Student: The target is phenylacetate-CoA oxygenase subunit PaaJ, from Pseudomonadota.

Target sequence: MVAVQVEEARSSRAKSRGAGNESEQRASTTLGTNEVVGRLWRVLQGVPDPEIPVLSVVDLGIVREVTPERVTITPTYTGCPATQVIERDIRDALDAAGYREVRIDTTLSPPWSTDWISEEGKAKLKAYGIAPPTPAGTRAVECPQCGSTDTEELSRFGSTPCKAQWRCRSCLEPFDLFKCH

Starting minibinder sequence: DQEFIRNTLDFLEAYEREMLRKQEALLREAKARSGKEERAVRDANRHYNRMFRKFAGRLQERVEKRRRRQ

Tutor: The structures here are computed rather than measured, so every effect on binding is a prediction too.

Student: What does F11→L do in the binder?

Tutor: It is predicted to be tolerated, with no clear change. F11, in the binder's first helix, rests against target C80, P81 and P161, whereas the smaller leucine only grazes target G79. Giving up that packing costs little, which suggests the ring is dispensable. The parent sequence keeps F11.

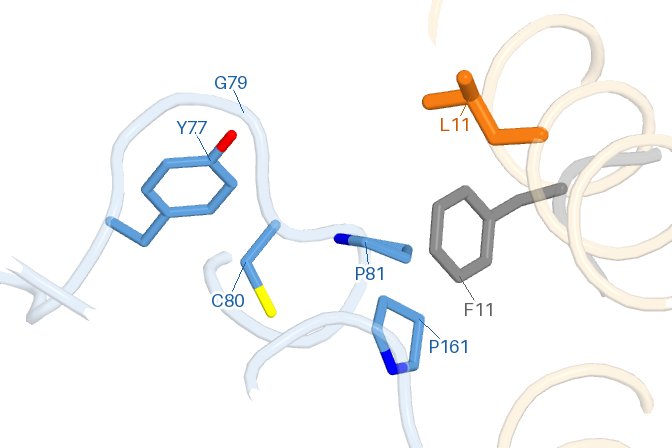
F11→L near target C80, P81 and P161, with the old side chain in gray, the new one in orange and target residues in blue. Throughout, dashed lines are the polar contacts of just the one model drawn; a bond that most other predictions lack is treated as absent in the text.

Student: What about reversing a charge with D43→K?

Tutor: Computed binding goes up. The aspartate, in the second helix, has no lasting contact with the target. Lysine forms a salt bridge with target E173 and lies against P174, so a long, positive side chain seems to suit this acidic spot on the strand. Other contacts shift too, with binder H47 also reaching target P174. K43 joins the parent sequence.

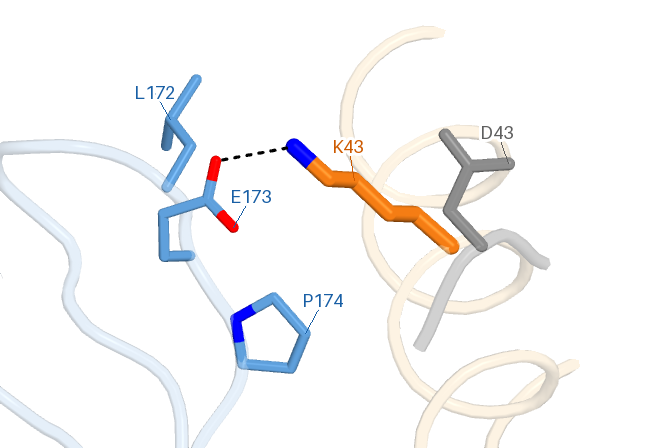
D43→K beside target L172, E173 and P174.

Student: How does F55→K fare?

Tutor: It is predicted to be severely damaging. F55, in the second helix, nestles among target loop residues P50, E51, T160 and P161. The lysine design cannot be placed reliably on the target, so its contacts are unknown. A flexible, charged chain is probably a poor substitute for a broad ring between prolines. F55 stays.

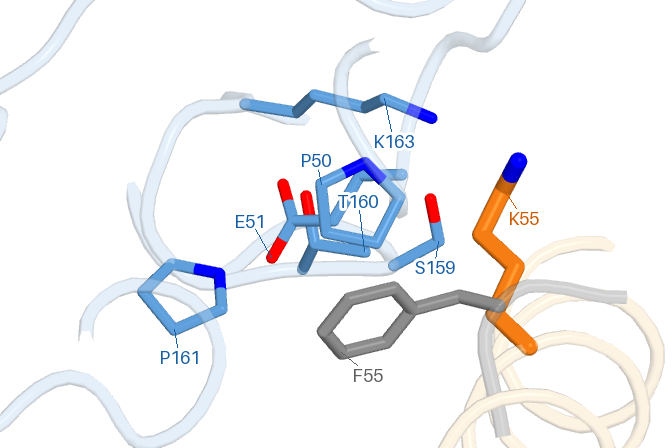
F55→K with target P50, E51, T160 and P161.

Student: And K22→W?

Tutor: Computed binding goes down. K22, in the first helix, leans on target F157, and tryptophan touches both F157 and S155. Elsewhere, binder E37 loses a salt bridge to target R167. The bulky ring may shift how the binder sits, at a cost its added packing does not repay. The parent sequence retains K22.

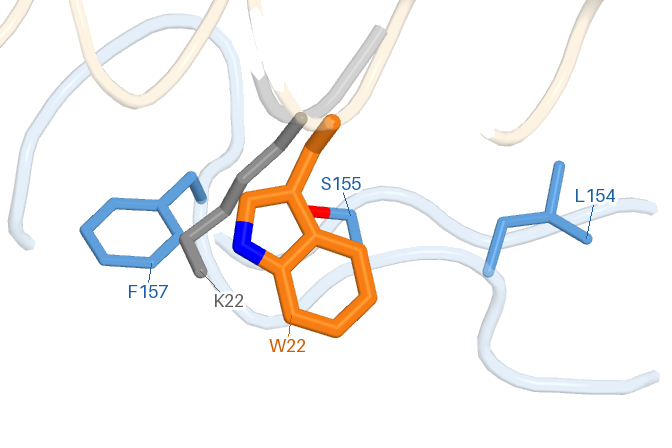
K22→W next to target L154, S155 and F157.

Student: What happens with M51→E?

Tutor: This mutation is predicted to be advantageous. Methionine, in the second helix, only brushes target S159 and D176. Glutamate makes a salt bridge with target K163, although it also lies near the negative D176. The attraction apparently outweighs the repulsion, and binder E51 is carried forward alongside K43.

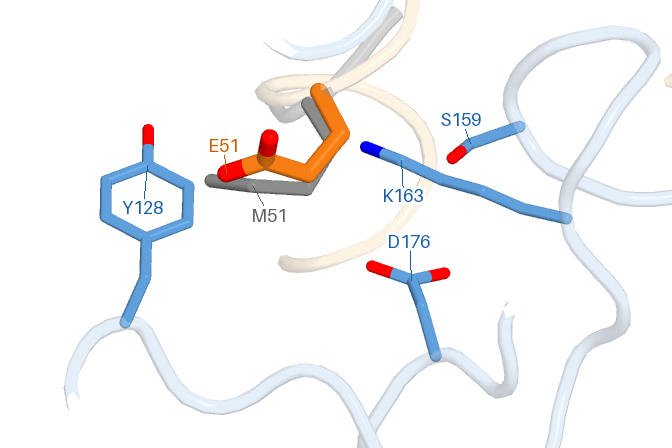
M51→E among target S159, K163 and D176.

Student: Does R69→Q change anything?

Tutor: Computed binding stays about level. R69, at the end of the second helix, pairs with target D92 but sits close to the positive target R88. Neutral glutamine gives up both interactions and just skims R88, so the loss and the relief may cancel. R69 remains.

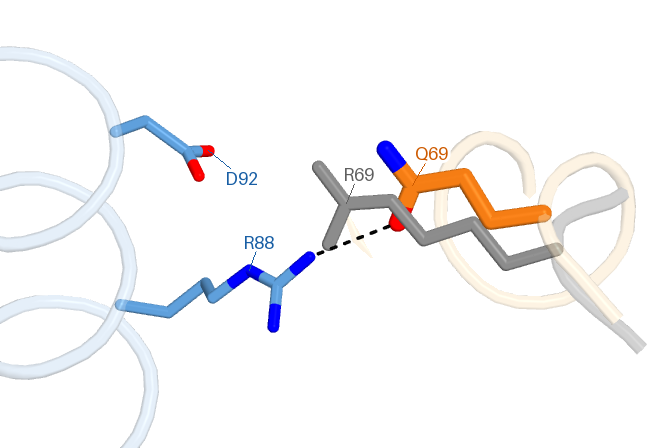
R69→Q with target R88 and D92.

Student: How does the design with Y48→E do?

Tutor: Computed binding goes up sharply. Tyrosine, in the second helix, lies against target S159 and Q165 and hydrogen-bonds to the backbone of W166 and F175. Glutamate contacts target G158, S159 and Q165, and bonds to the S159 backbone instead. The first helix engages this loop further too: binder Y15 reaches target S159, and binder K22 bonds to the backbone of target F157. A carboxylate is a good acceptor for backbone NH groups, so it may help seat the loop against both helices. E48 enters the parent sequence.

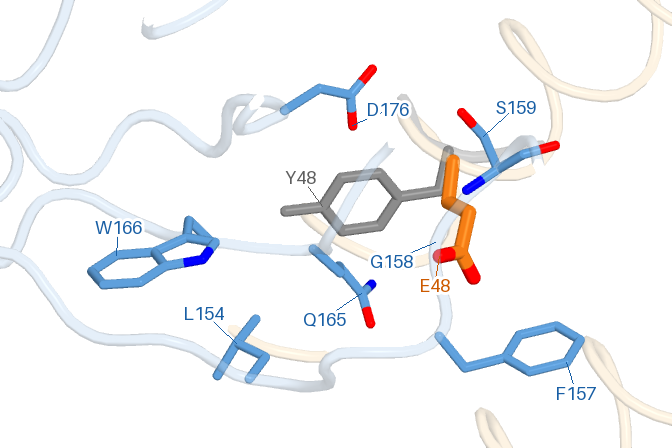
Y48→E amid target G158, S159, Q165 and W166.

Student: What comes of T8→I?

Tutor: It is predicted to be tolerated, without a clear gain. Threonine, in the first helix, hardly reaches target P81. Isoleucine offers more nonpolar surface to P81 and V85, and binder N7 gains a hydrogen bond to target Q84. The added contacts do not explain the flat result, and T8 is kept.

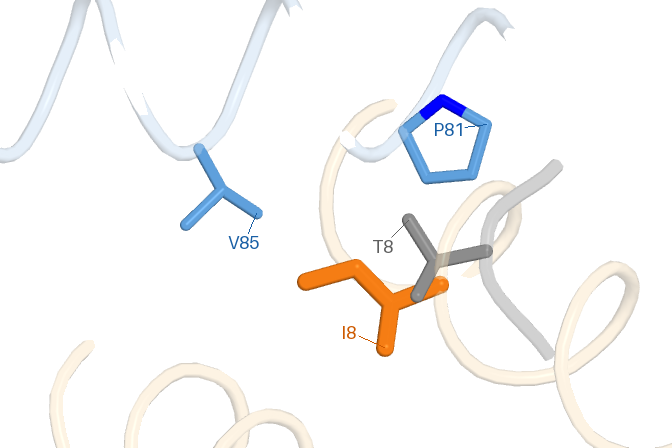
T8→I facing target P81 and V85.

Student: What about F55→R?

Tutor: Computed binding goes down steeply. Arginine forms a salt bridge with target E51 and a hydrogen bond to the backbone of target S159, but loses the ring's contacts with P50 and P161. Binder E18 and M19 also come away from target F157. As with lysine, a positive side chain seems unable to replace nonpolar packing here, even with an acidic partner available. The parent sequence holds on to F55.

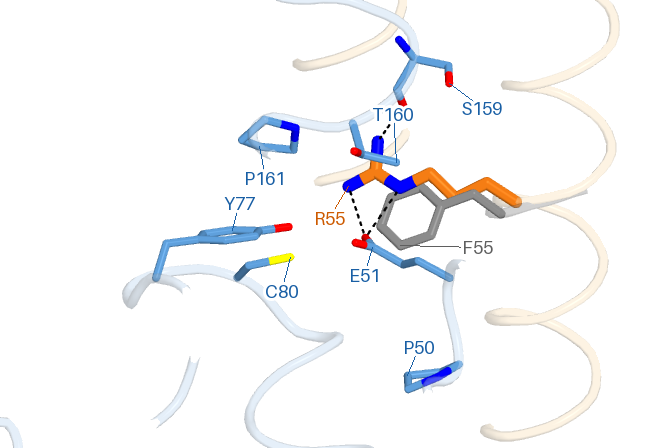
F55→R surrounded by target P50, E51, S159, T160 and P161.

Student: And if position 48 changes again, with E48→S?

Tutor: That is predicted to be damaging. Serine still touches target S159 and hydrogen-bonds to Q165, but the G158 contact and the S159 backbone bond disappear. Binder K22 also loses its hydrogen bonds to target F157 and Q165. Neither serine nor tyrosine makes the S159 bond, which supports the idea that glutamate's reach and charge fit this loop. E48 stays.

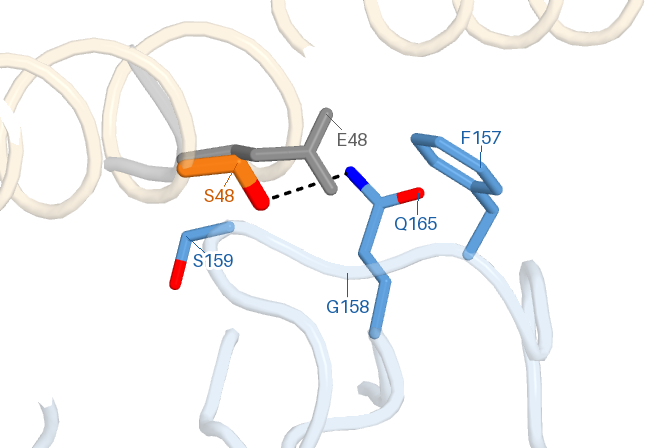
E48→S near target F157, G158, S159 and Q165.

Student: What is the effect of D1→P?

Tutor: Computed binding is essentially unchanged. D1, in the loop at the binder's N-terminus, forms a salt bridge with target R88, while proline finds no stable partner. An ion pair at a chain end, probably mobile and exposed to water, may be worth little. The mutation is not carried forward.

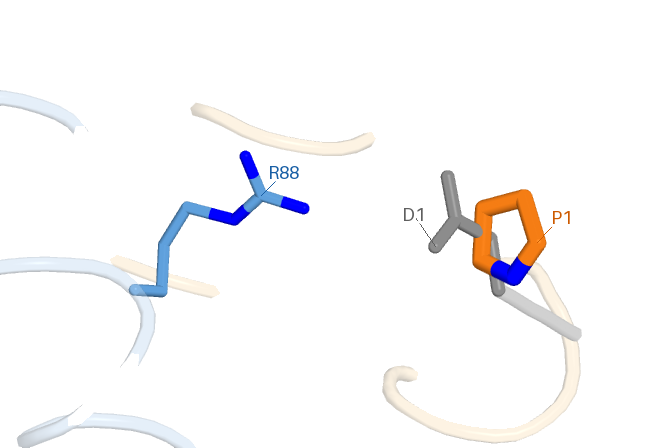
D1→P and target R88.

Student: How about a larger ring, F11→W?

Tutor: Tryptophan is predicted to be tolerated. It keeps the phenylalanine's contacts with target P81 and P161 and adds C80, which F11 does not reach in the current parent sequence. There appears to be room for the bulk but no reward for it, so F11 remains.

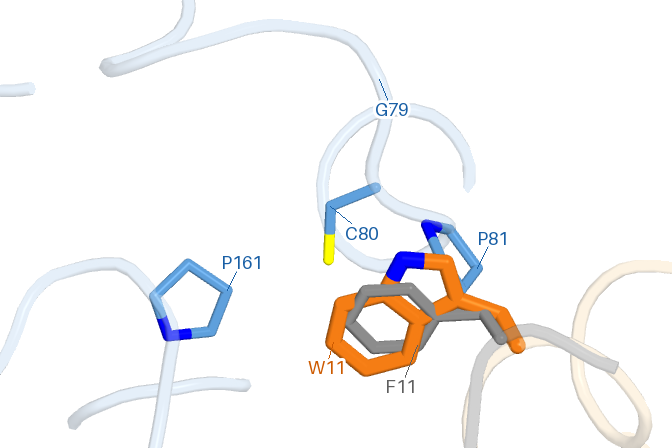
F11→W alongside target G79, C80, P81 and P161.

Student: What does A32→K do?

Tutor: Computed binding holds steady. Neither alanine nor lysine makes a persistent target contact from this spot in the first helix, which likely explains the indifference. Binder E37 regains its salt bridge with target R167, to no evident benefit. A32 is retained.

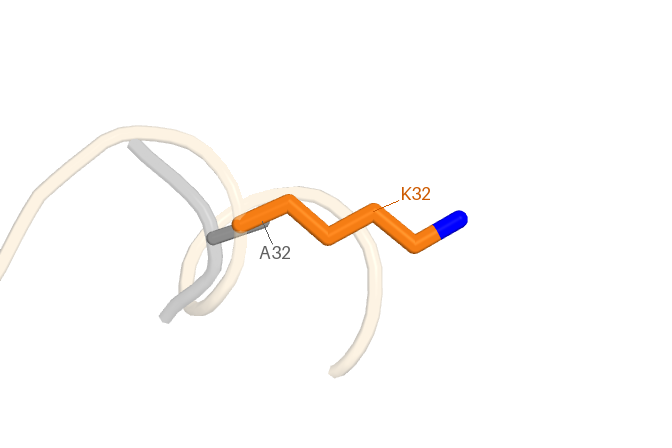
A32→K, with no target residue near enough to be drawn.

Student: And F11→Y?

Tutor: It is predicted to be tolerated, about equal to the parent sequence. Tyrosine keeps target P81 and trades P161 for C80, while binder R69 loses its pairing with target D92. With leucine, tryptophan and tyrosine all matching phenylalanine, this position looks permissive toward sizeable, mostly nonpolar residues. F11 stays in place.

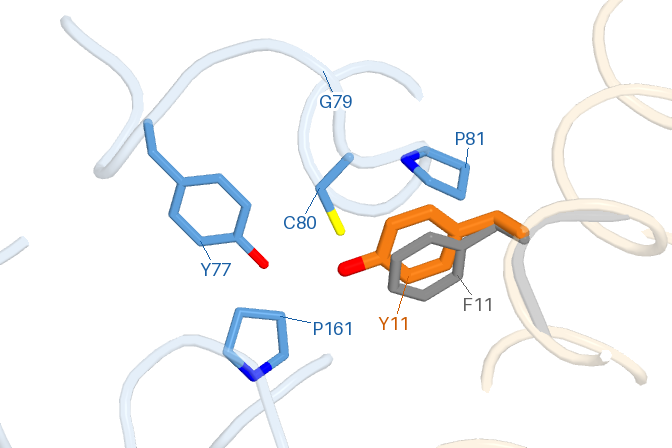
F11→Y close to target C80, P81 and P161.

Student: How does L26→W turn out?

Tutor: It is predicted to be strongly damaging. Leucine, in the first helix, sits against target L154. Tryptophan keeps that contact and extends to target Q165, but binder N45 loses its hydrogen bond to Q165, and the distant salt bridges of binder D1 and R69 vanish. The large ring may crowd the strand and tilt the binder. L26 is kept.

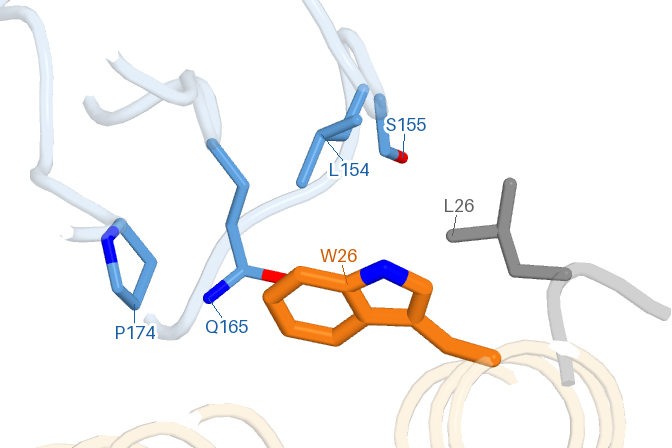
L26→W beside target L154, S155, Q165 and P174.

Student: Which design ranks highest overall?

Tutor: The one carrying D43→K/Y48→E/M51→E. Its computed binding is far above that of the starting sequence, and its interface is predicted with confidence.

Its sequence is: DQEFIRNTLDFLEAYEREMLRKQEALLREAKARSGKEERAVRKANRHENREFRKFAGRLQERVEKRRRRQ

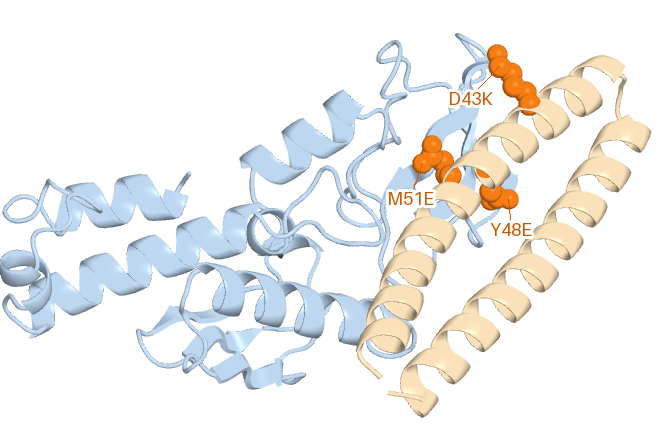
The whole final complex, with the target in pale blue, the binder in pale orange and side chains that differ from the start as orange spheres.

Student: So what does this target want from a binder?

Tutor: The predictions favor a close fit around the target loop from F157 to P161. On the binder, that means glutamate at 48, rather than tyrosine or serine, to bond with the loop's backbone, and phenylalanine at 55 against target P50 and P161. Binder Y15, E18 and M19 also line the loop, though no design tests them. On the neighboring strands, the predictions favor complementary charges: lysine at binder 43 for target E173, and glutamate at binder 51 for target K163.

They argue against lysine or arginine at binder 55, and against tryptophan at 22 or 26, where the slimmer lysine and leucine do better. Binder positions 1, 8, 11, 32 and 69 accept the mutations tried with little effect. Extra contact alone is a poor guide: the modeled gains come from side chains that find a specific charged or backbone partner while the nonpolar packing around the loop stays intact.